Interviewer: What is the target, and where does the binder sit?

Designer: It is a DUF3489 domain-containing protein from Agarilytica rhodophyticola, possibly just one domain of it. The site is a mostly helical surface rich in basic side chains, and the binder is a 90-residue helical minibinder. Structures are modeled, and every binding outcome is a prediction from the computed interface, not a measurement.

Interviewer: The target sequence is MIKLTNTQTTILSNAAQRETGSIYPLPNTINKGIESRVISSLIKKQFIDEKNGDYTINANGFKAIGLAPREKSKTSKNDIILQLVSAKEGATLEALCEATSWQKHSVRGAISTLKTKGHKIVSSKDKDGSRTYTLKKDPTPSISSGH

The starting binder, our first baseline, is SMFSMIYDIIEEEYVAIINEAKRRGLSPEKIAMLIGTFNGLYYLAVVAEELAERLRRAGESEEVPEEIARRVLRRVLRTVRELKRFVANQ

A model of the two together, with the target as the first chain:
């Protein structure tokens, strides 16, 4: 049974809510005199990783507080993009931004990454200069049905 | 428009360079760096396009908005060239 102190739980829970996964800022109940010990304990238990002077919650840390790792959230946004561009009329860049809550550059980057993964996403310019993305579908996948 | 061409270049080279890096077996860390660089080019282009549009609305001549686009295009082409060399030297 994994035992977490109230302090460790608070630090990991706060980190889990941040997009960066960073443990900073630490709770104000932790002064600089004990900060090193608290961080070392989290490292020893393998709940955080260290990179370039920052500490971030890892998969073990998410599990220790009963959460799924963050990767699942990003995959969901890529699924939203794929769903919208699969429609017969496709989706404009603006519609994709609205559906994902991402800025234009992030959606453009995500589309490019999906294309590198083999998705045949094509685009066309409308007369007003807006760009519409469409997924060119392959035939129904030949996965064996489970009957 | 020139920004439409800039976006097309970024997208085409993104796919081409990442596919080549994967074919050559570059590490996930190096591929992540390449992706990050391309996302930075998208960010630069989007911000520059917004600035150029604001200047057009302010009644500025087309000269300044067009120069902004030319500078972005030069930056994109230089960066793409550097990334191609990086991948080729791995």
């Amino acid at each position: 049974m994994i035992k977490l102190t109230n302090t460790q739980t608070t630090i990991l829970s706060n980190a889990a809510q941040r997009e960066t996964g960073s443990i900073y800022p630490l709770p104000n109940t932790i002064n600089k005199g004990i900060e090193s010990r608290v961080i070392s304990s989290l490292i020893k238990k393998q709940f955080i990783d260290e990179k370039n002077g920052d500490y971030t919650i890892n998969a073990n840390g998410f599990k220790a507080i009963g959460l799924a790792p963050r990767e699942k959230s990003k995959t969901s946004k890529n699924d939203i993009i794929l769903q919208l561009v699969s429609a017969k009329e496709g989706a404009t860049l603006e519609a994709l931004c609205e559906a994902t809550s991402w800025q234009k550059h992030s959606v453009r980057g995500a589309i490019s990454t999906l294309k590198t993964k083999g998705h045949k996403i094509v685009s066309s310019k409308d007369k007003d200069g807006s760009r519409t993305y469409t997924l060119k579908k392959d035939p129904t996948p030949s996965i064996s049905s489970g009957h | 428009s020139m920004f439409s061409m800039i976006y097309d270049i970024i997208e085409e080279e993104y796919v081409a360079i990442i596919n080549e890096a994967k074919r050559r077996g570059l590490s996930p860390e190096k591929i992540a760096m390449l992706i990050g660089t391309f996302n930075g080019l998208y960010y630069l282009a989007v911000v520059a396009e917004e600035l150029a549009e604001r200047l057009r609305r302010a009644g500025e001549s087309e000269e300044v908005p067009e120069e902004i686009a030319r500078r972005v295009l030069r930056r994109v082409l230089r960066t793409v060239r550097e990334l191609k060399r990086f991948v080729a030297n791995q």

How do they meet?

Designer: The target offers a helical stretch from Lys104 to Lys117, plus Lys125 and Arg131 on strands. The binder's first helix runs across both regions, while its second covers the area from Lys104 to Ser112.

Interviewer: What do the binder mutations Glu11→Gln and Tyr43→Leu do together?

Designer: They are predicted to weaken binding greatly. Glu11, on the first helix, forms a salt bridge with target Lys115, and Tyr43, on the second, rests against target His105. Losing the charge or the ring could matter, but the variant has no reliable placement to examine.

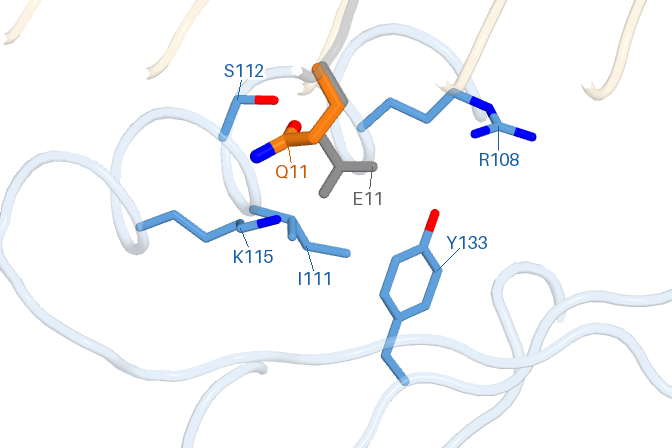
Glu11→Gln overlaid on the baseline pose near Arg108, Ser112 and Lys115, with the old side chain gray, the new orange and target residues blue. Dashes in these pictures mark polar contacts in a single prediction; the text goes by what most predictions agree on, which may be fewer bonds.

Interviewer: And Ser4→Glu with Tyr7→Gln?

Designer: Predicted affinity decreases sharply. Ser4 hydrogen-bonds to target Lys125 and Arg131, whereas Glu4 makes salt bridges with Arg108 and Arg131. Gln7 touches Arg108 as Tyr7 does, and the binder's Asp8 and Glu11 also pair with that arginine. The added salt bridges leave the loss unexplained, though the tyrosine ring may offer packing that glutamine cannot.

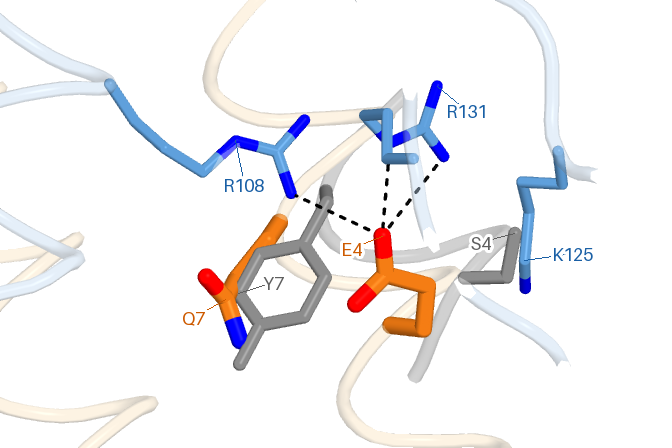
Ser4→Glu and Tyr7→Gln beside target Arg108, Lys125 and Arg131.

Interviewer: What about Glu11→Ile with Tyr42→Ile?

Designer: The pair is predicted to weaken binding severely, and no dependable complex emerges. Tyr42, on the second helix, lies over target His105, Arg108 and Gly109 and hydrogen-bonds to Ser112. Isoleucine supplies neither that flat face nor Glu11's charge, so either mutation could be responsible.

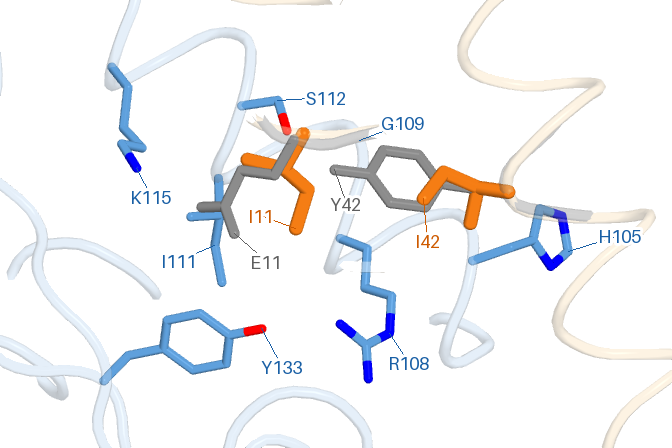
Tyr42→Ile and Glu11→Ile overlaid on the baseline pose near target His105, Arg108, Ser112 and Lys115.

Interviewer: And Tyr42→Phe alone?

Designer: Predicted affinity decreases. The ring keeps its packing, but the hydrogen bond to target Ser112 goes, as does binder Ser4's bond to Lys125. New contacts from the binder's Glu11 and Val15 apparently fail to compensate in this setting.

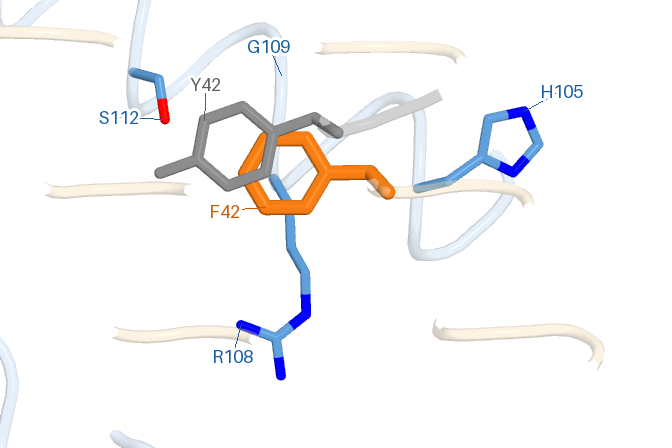
Tyr42→Phe beside target His105, Arg108, Gly109 and Ser112.

Interviewer: How does Ile18→Leu fare?

Designer: It is predicted to weaken binding. Both side chains reach target Thr116 from the first helix, but binder Ser4 loses its bond to Arg131 and Val46 leaves Lys104. Leucine's different branching may shift how the binder sits.

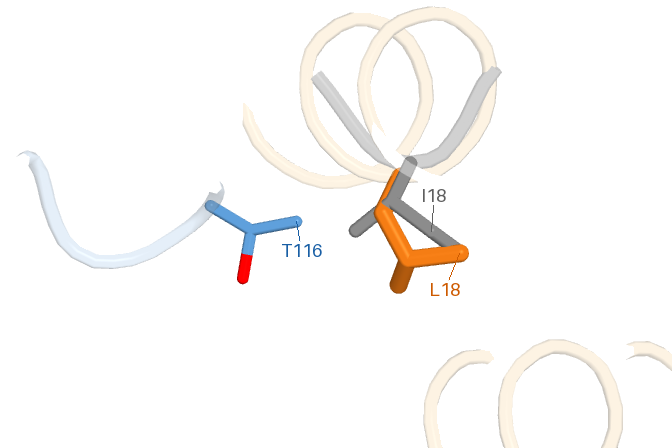
Ile18→Leu beside target Thr116.

Interviewer: What of Glu11→Phe with Ile35→Gln?

Designer: A large decrease in affinity is predicted, with the binder's position left uncertain. Ile35, on the second helix, only grazes target Thr113. Replacing the acid beside Lys115 with a bulky ring seems the likelier cause, though the two are not separated.

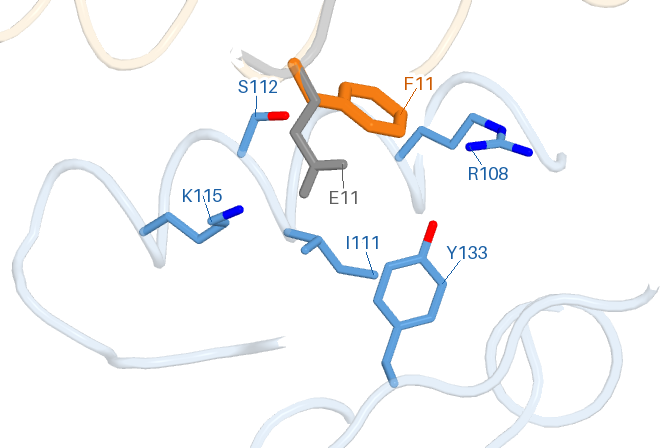
Glu11→Phe overlaid on the baseline pose near target Arg108, Ser112 and Lys115.

Interviewer: And Tyr14→Gln?

Designer: That is predicted to weaken binding greatly. Tyr14, on the first helix, covers target Ser112 and Thr116 and hydrogen-bonds to Thr113. Glutamine can hydrogen-bond too, yet yields no credible pose, suggesting that the ring matters.

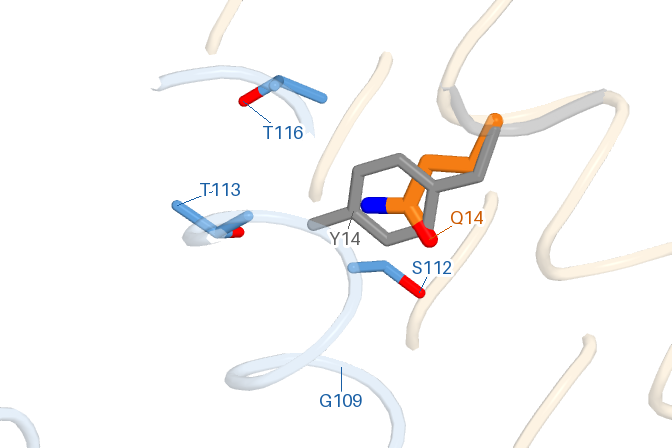
Tyr14→Gln overlaid on the baseline pose near target Gly109, Ser112, Thr113 and Thr116.

Interviewer: What happens with Tyr14→Phe and Lys84→Arg?

Designer: Predicted affinity increases, and both join the baseline. Phe14 gives up the hydrogen bond but lies against target Gly109, Ser112, Thr113 and Thr116, small residues that let a ring approach the helix closely. Position 84, on the third helix, makes no lasting target contact either way, so Phe14 is the likelier contributor, though it is not isolated.

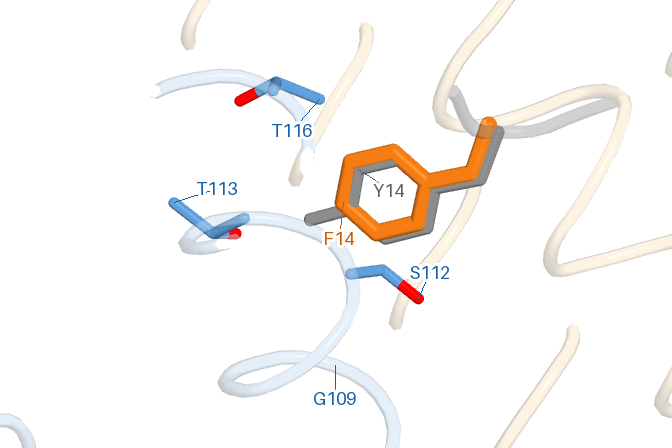
Tyr14→Phe beside target Gly109, Ser112, Thr113 and Thr116.

Interviewer: Then Phe14→Ile?

Designer: Predicted affinity decreases steeply, and the model cannot place the binder reliably. Hydrophobicity alone seems insufficient, since a short, branched side chain probably cannot cover the same patch.

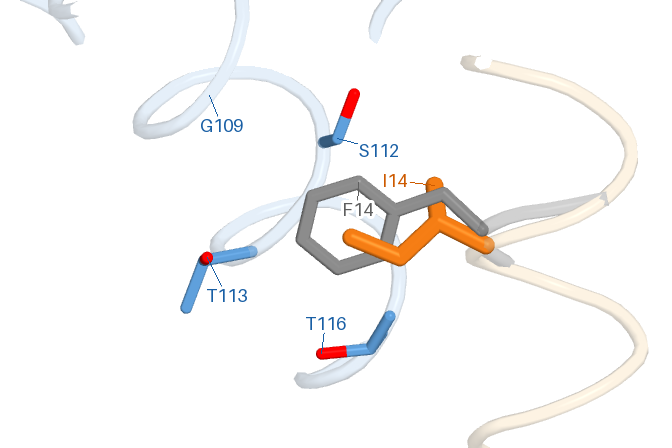
Phe14→Ile overlaid on the baseline pose near target Gly109, Ser112, Thr113 and Thr116.

Interviewer: And Phe14→Thr with Tyr42→Leu?

Designer: They are predicted to weaken binding greatly, leaving no trustworthy pose. Both rings around target Gly109 disappear, which plausibly strips away the central packing.

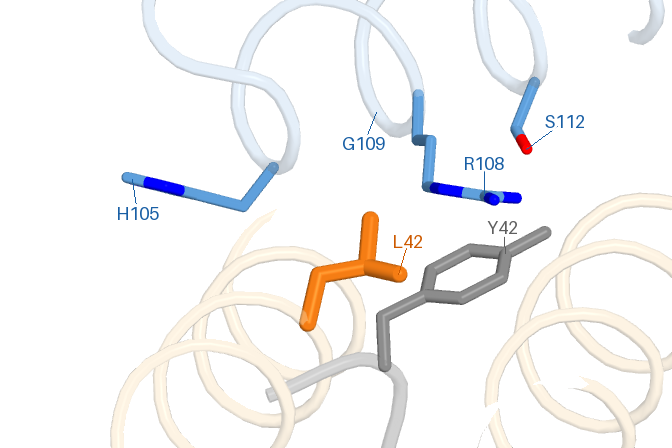
Tyr42→Leu near target His105, Arg108, Gly109 and Ser112.

Interviewer: How about Glu11→Met with Glu12→Ser?

Designer: Predicted affinity decreases heavily, and the arrangement is unresolved. Methionine has the reach but no charge for target Lys115. Glu12 has no persistent target contact, although removing it also makes the binder less acidic against a basic site.

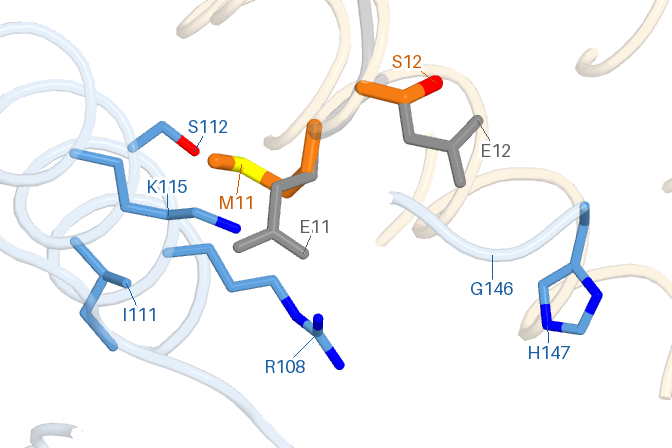
Glu11→Met and Glu12→Ser overlaid on the baseline pose near target Arg108, Ser112 and Lys115.

Interviewer: And Glu11→Asp?

Designer: This is predicted to strengthen binding, so Asp11 enters the baseline. The salt bridge to target Lys115 gives way to a faint touch on Ser112, which does not explain the gain. Perhaps a shorter acid fits more easily while keeping negative charge nearby.

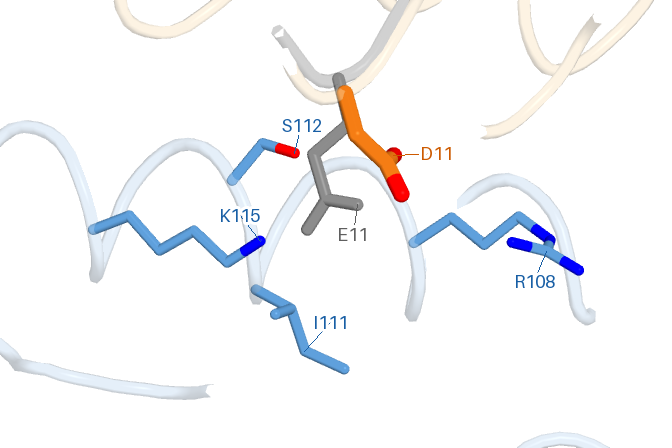
Glu11→Asp beside target Arg108, Ile111, Ser112 and Lys115.

Interviewer: What do Asp11→Tyr and Ile18→Ser do?

Designer: They are predicted to weaken binding drastically, with no convincing complex. Tyrosine may crowd the space by target Ser112, while serine offers Thr116 little nonpolar surface. Their shares cannot be told apart.

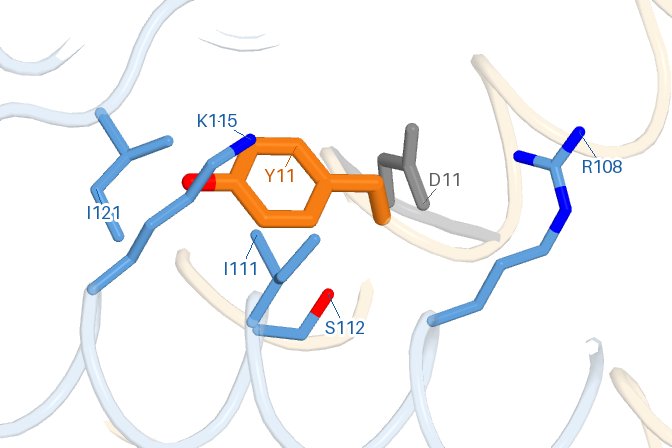
Asp11→Tyr overlaid on the baseline pose near target Arg108, Ser112 and Lys115.

Interviewer: And Tyr7→Phe with Phe14→Trp?

Designer: Predicted affinity decreases greatly, and the binder's placement is doubtful. Tryptophan may be too large for the patch around target Thr113, or the hydroxyl of Tyr7 may matter beside Arg108.

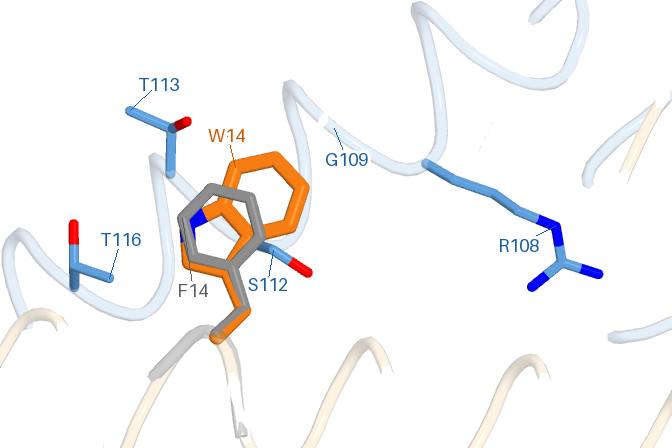
Phe14→Trp overlaid on the baseline pose near target Gly109, Ser112, Thr113 and Thr116.

Interviewer: What about Tyr42→Phe with Val46→Asn?

Designer: Together they are predicted to strengthen binding, and both are carried forward. Phe42 keeps the ring's contacts but drops the bond to target Ser112. Binder Asp11 now hydrogen-bonds to that serine and forms a salt bridge with Lys115. Asn46 only brushes target Lys104 and His105, where valine packs, and Arg108.

Interviewer: Why does that differ from Tyr42→Phe alone?

Designer: Asp11 may take over the hydroxyl's role, which Glu11 does not do in the earlier variant. But positions 14, 46 and 84 also differ, so that remains an inference.

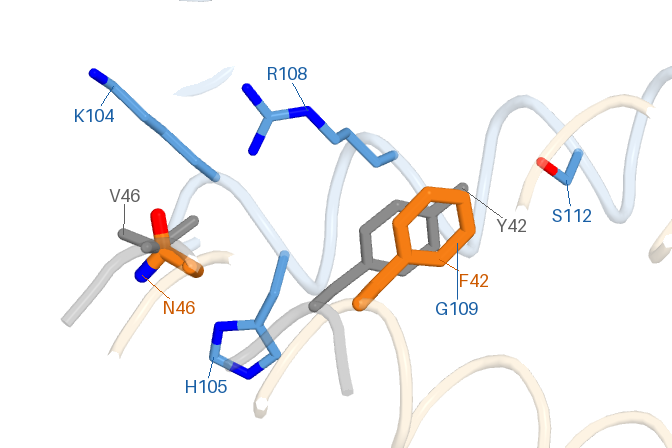
Tyr42→Phe and Val46→Asn beside target Lys104, His105, Arg108, Gly109 and Ser112.

Interviewer: And Ala32→Arg?

Designer: Predicted affinity is essentially unchanged, so the baseline stands. Neither side chain at this second-helix position steadily engages the target.

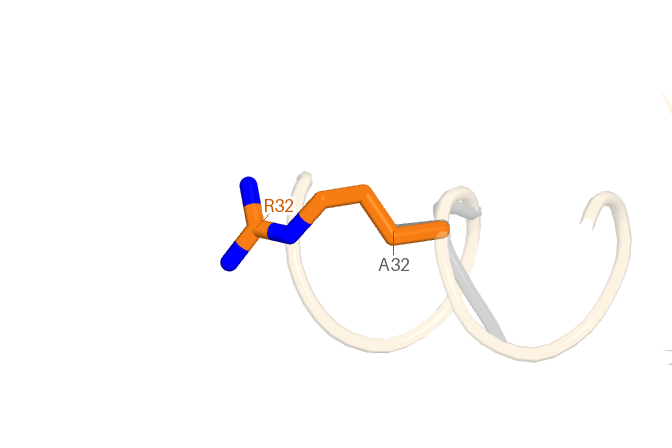
Ala32→Arg, with no target residue close enough to draw.

Interviewer: What of Ser4→Asp with Phe38→Leu?

Designer: Predicted binding stays about level, and neither is kept. Position 4 trades a hydrogen bond with target Arg131 for a salt bridge with Lys125, possibly an even exchange. Position 38, on the second helix, has no stable target contact before or after.

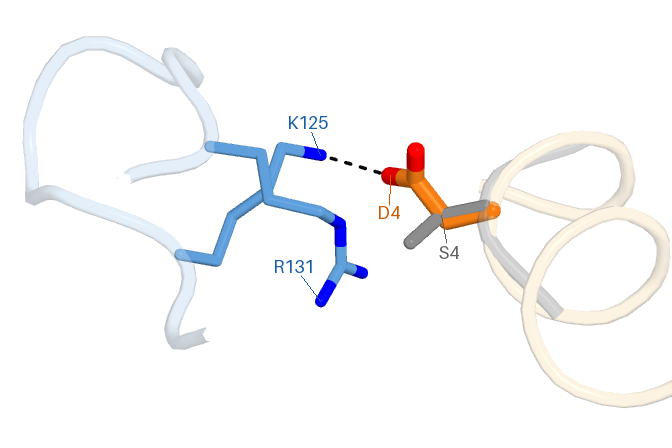
Ser4→Asp beside target Lys125 and Arg131.

Interviewer: And Glu82→Arg?

Designer: No appreciable change in affinity is predicted, and it is not adopted. The charge reverses on the third helix, where neither residue holds a contact with the target.

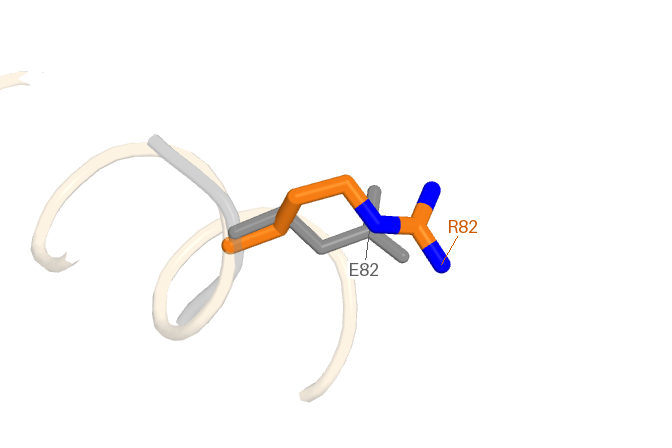
Glu82→Arg, with no target residue close enough to draw.

Interviewer: Which design comes out best overall?

Designer: The one carrying Glu11→Asp, Tyr14→Phe, Tyr42→Phe, Val46→Asn and Lys84→Arg. Its predicted binding is much stronger than the start's, and its interface is confidently modeled.

Its sequence is SMFSMIYDIIDEEFVAIINEAKRRGLSPEKIAMLIGTFNGLFYLANVAEELAERLRRAGESEEVPEEIARRVLRRVLRTVRELRRFVANQ

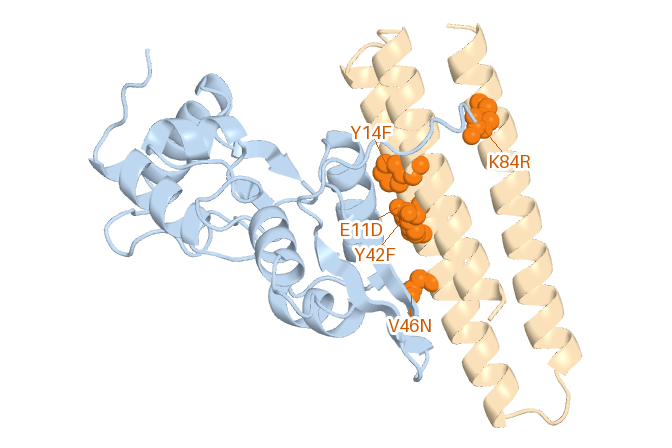
The final complex, with the target pale blue, the binder pale orange and side chains that differ from the start as orange spheres.

Interviewer: So what does this target want from a binder?

Designer: The predictions favor aromatic rings at binder positions 14 and 42, against the target helix from His105 to Thr116. Phenylalanine serves at both, though at 42 its advantage appears only in a design that also has Asp11 and Asn46. They also favor a short acid at 11, facing target Ser112 and Lys115, and isoleucine over leucine at 18, against Thr116.

Around that core, the best design keeps Ser4 and Asp8 at target Arg131, Tyr7 at Arg108, Val15 at Lys115, Lys22 at the Thr116 backbone and Tyr43 at His105, though none is tested alone.

The predictions argue against losing either central ring and, from paired mutations only, against an uncharged residue at 11 or tryptophan at 14. Extra salt bridges do not by themselves promise higher predicted affinity, and charge changes at 32 and 82, away from the interface, make little difference.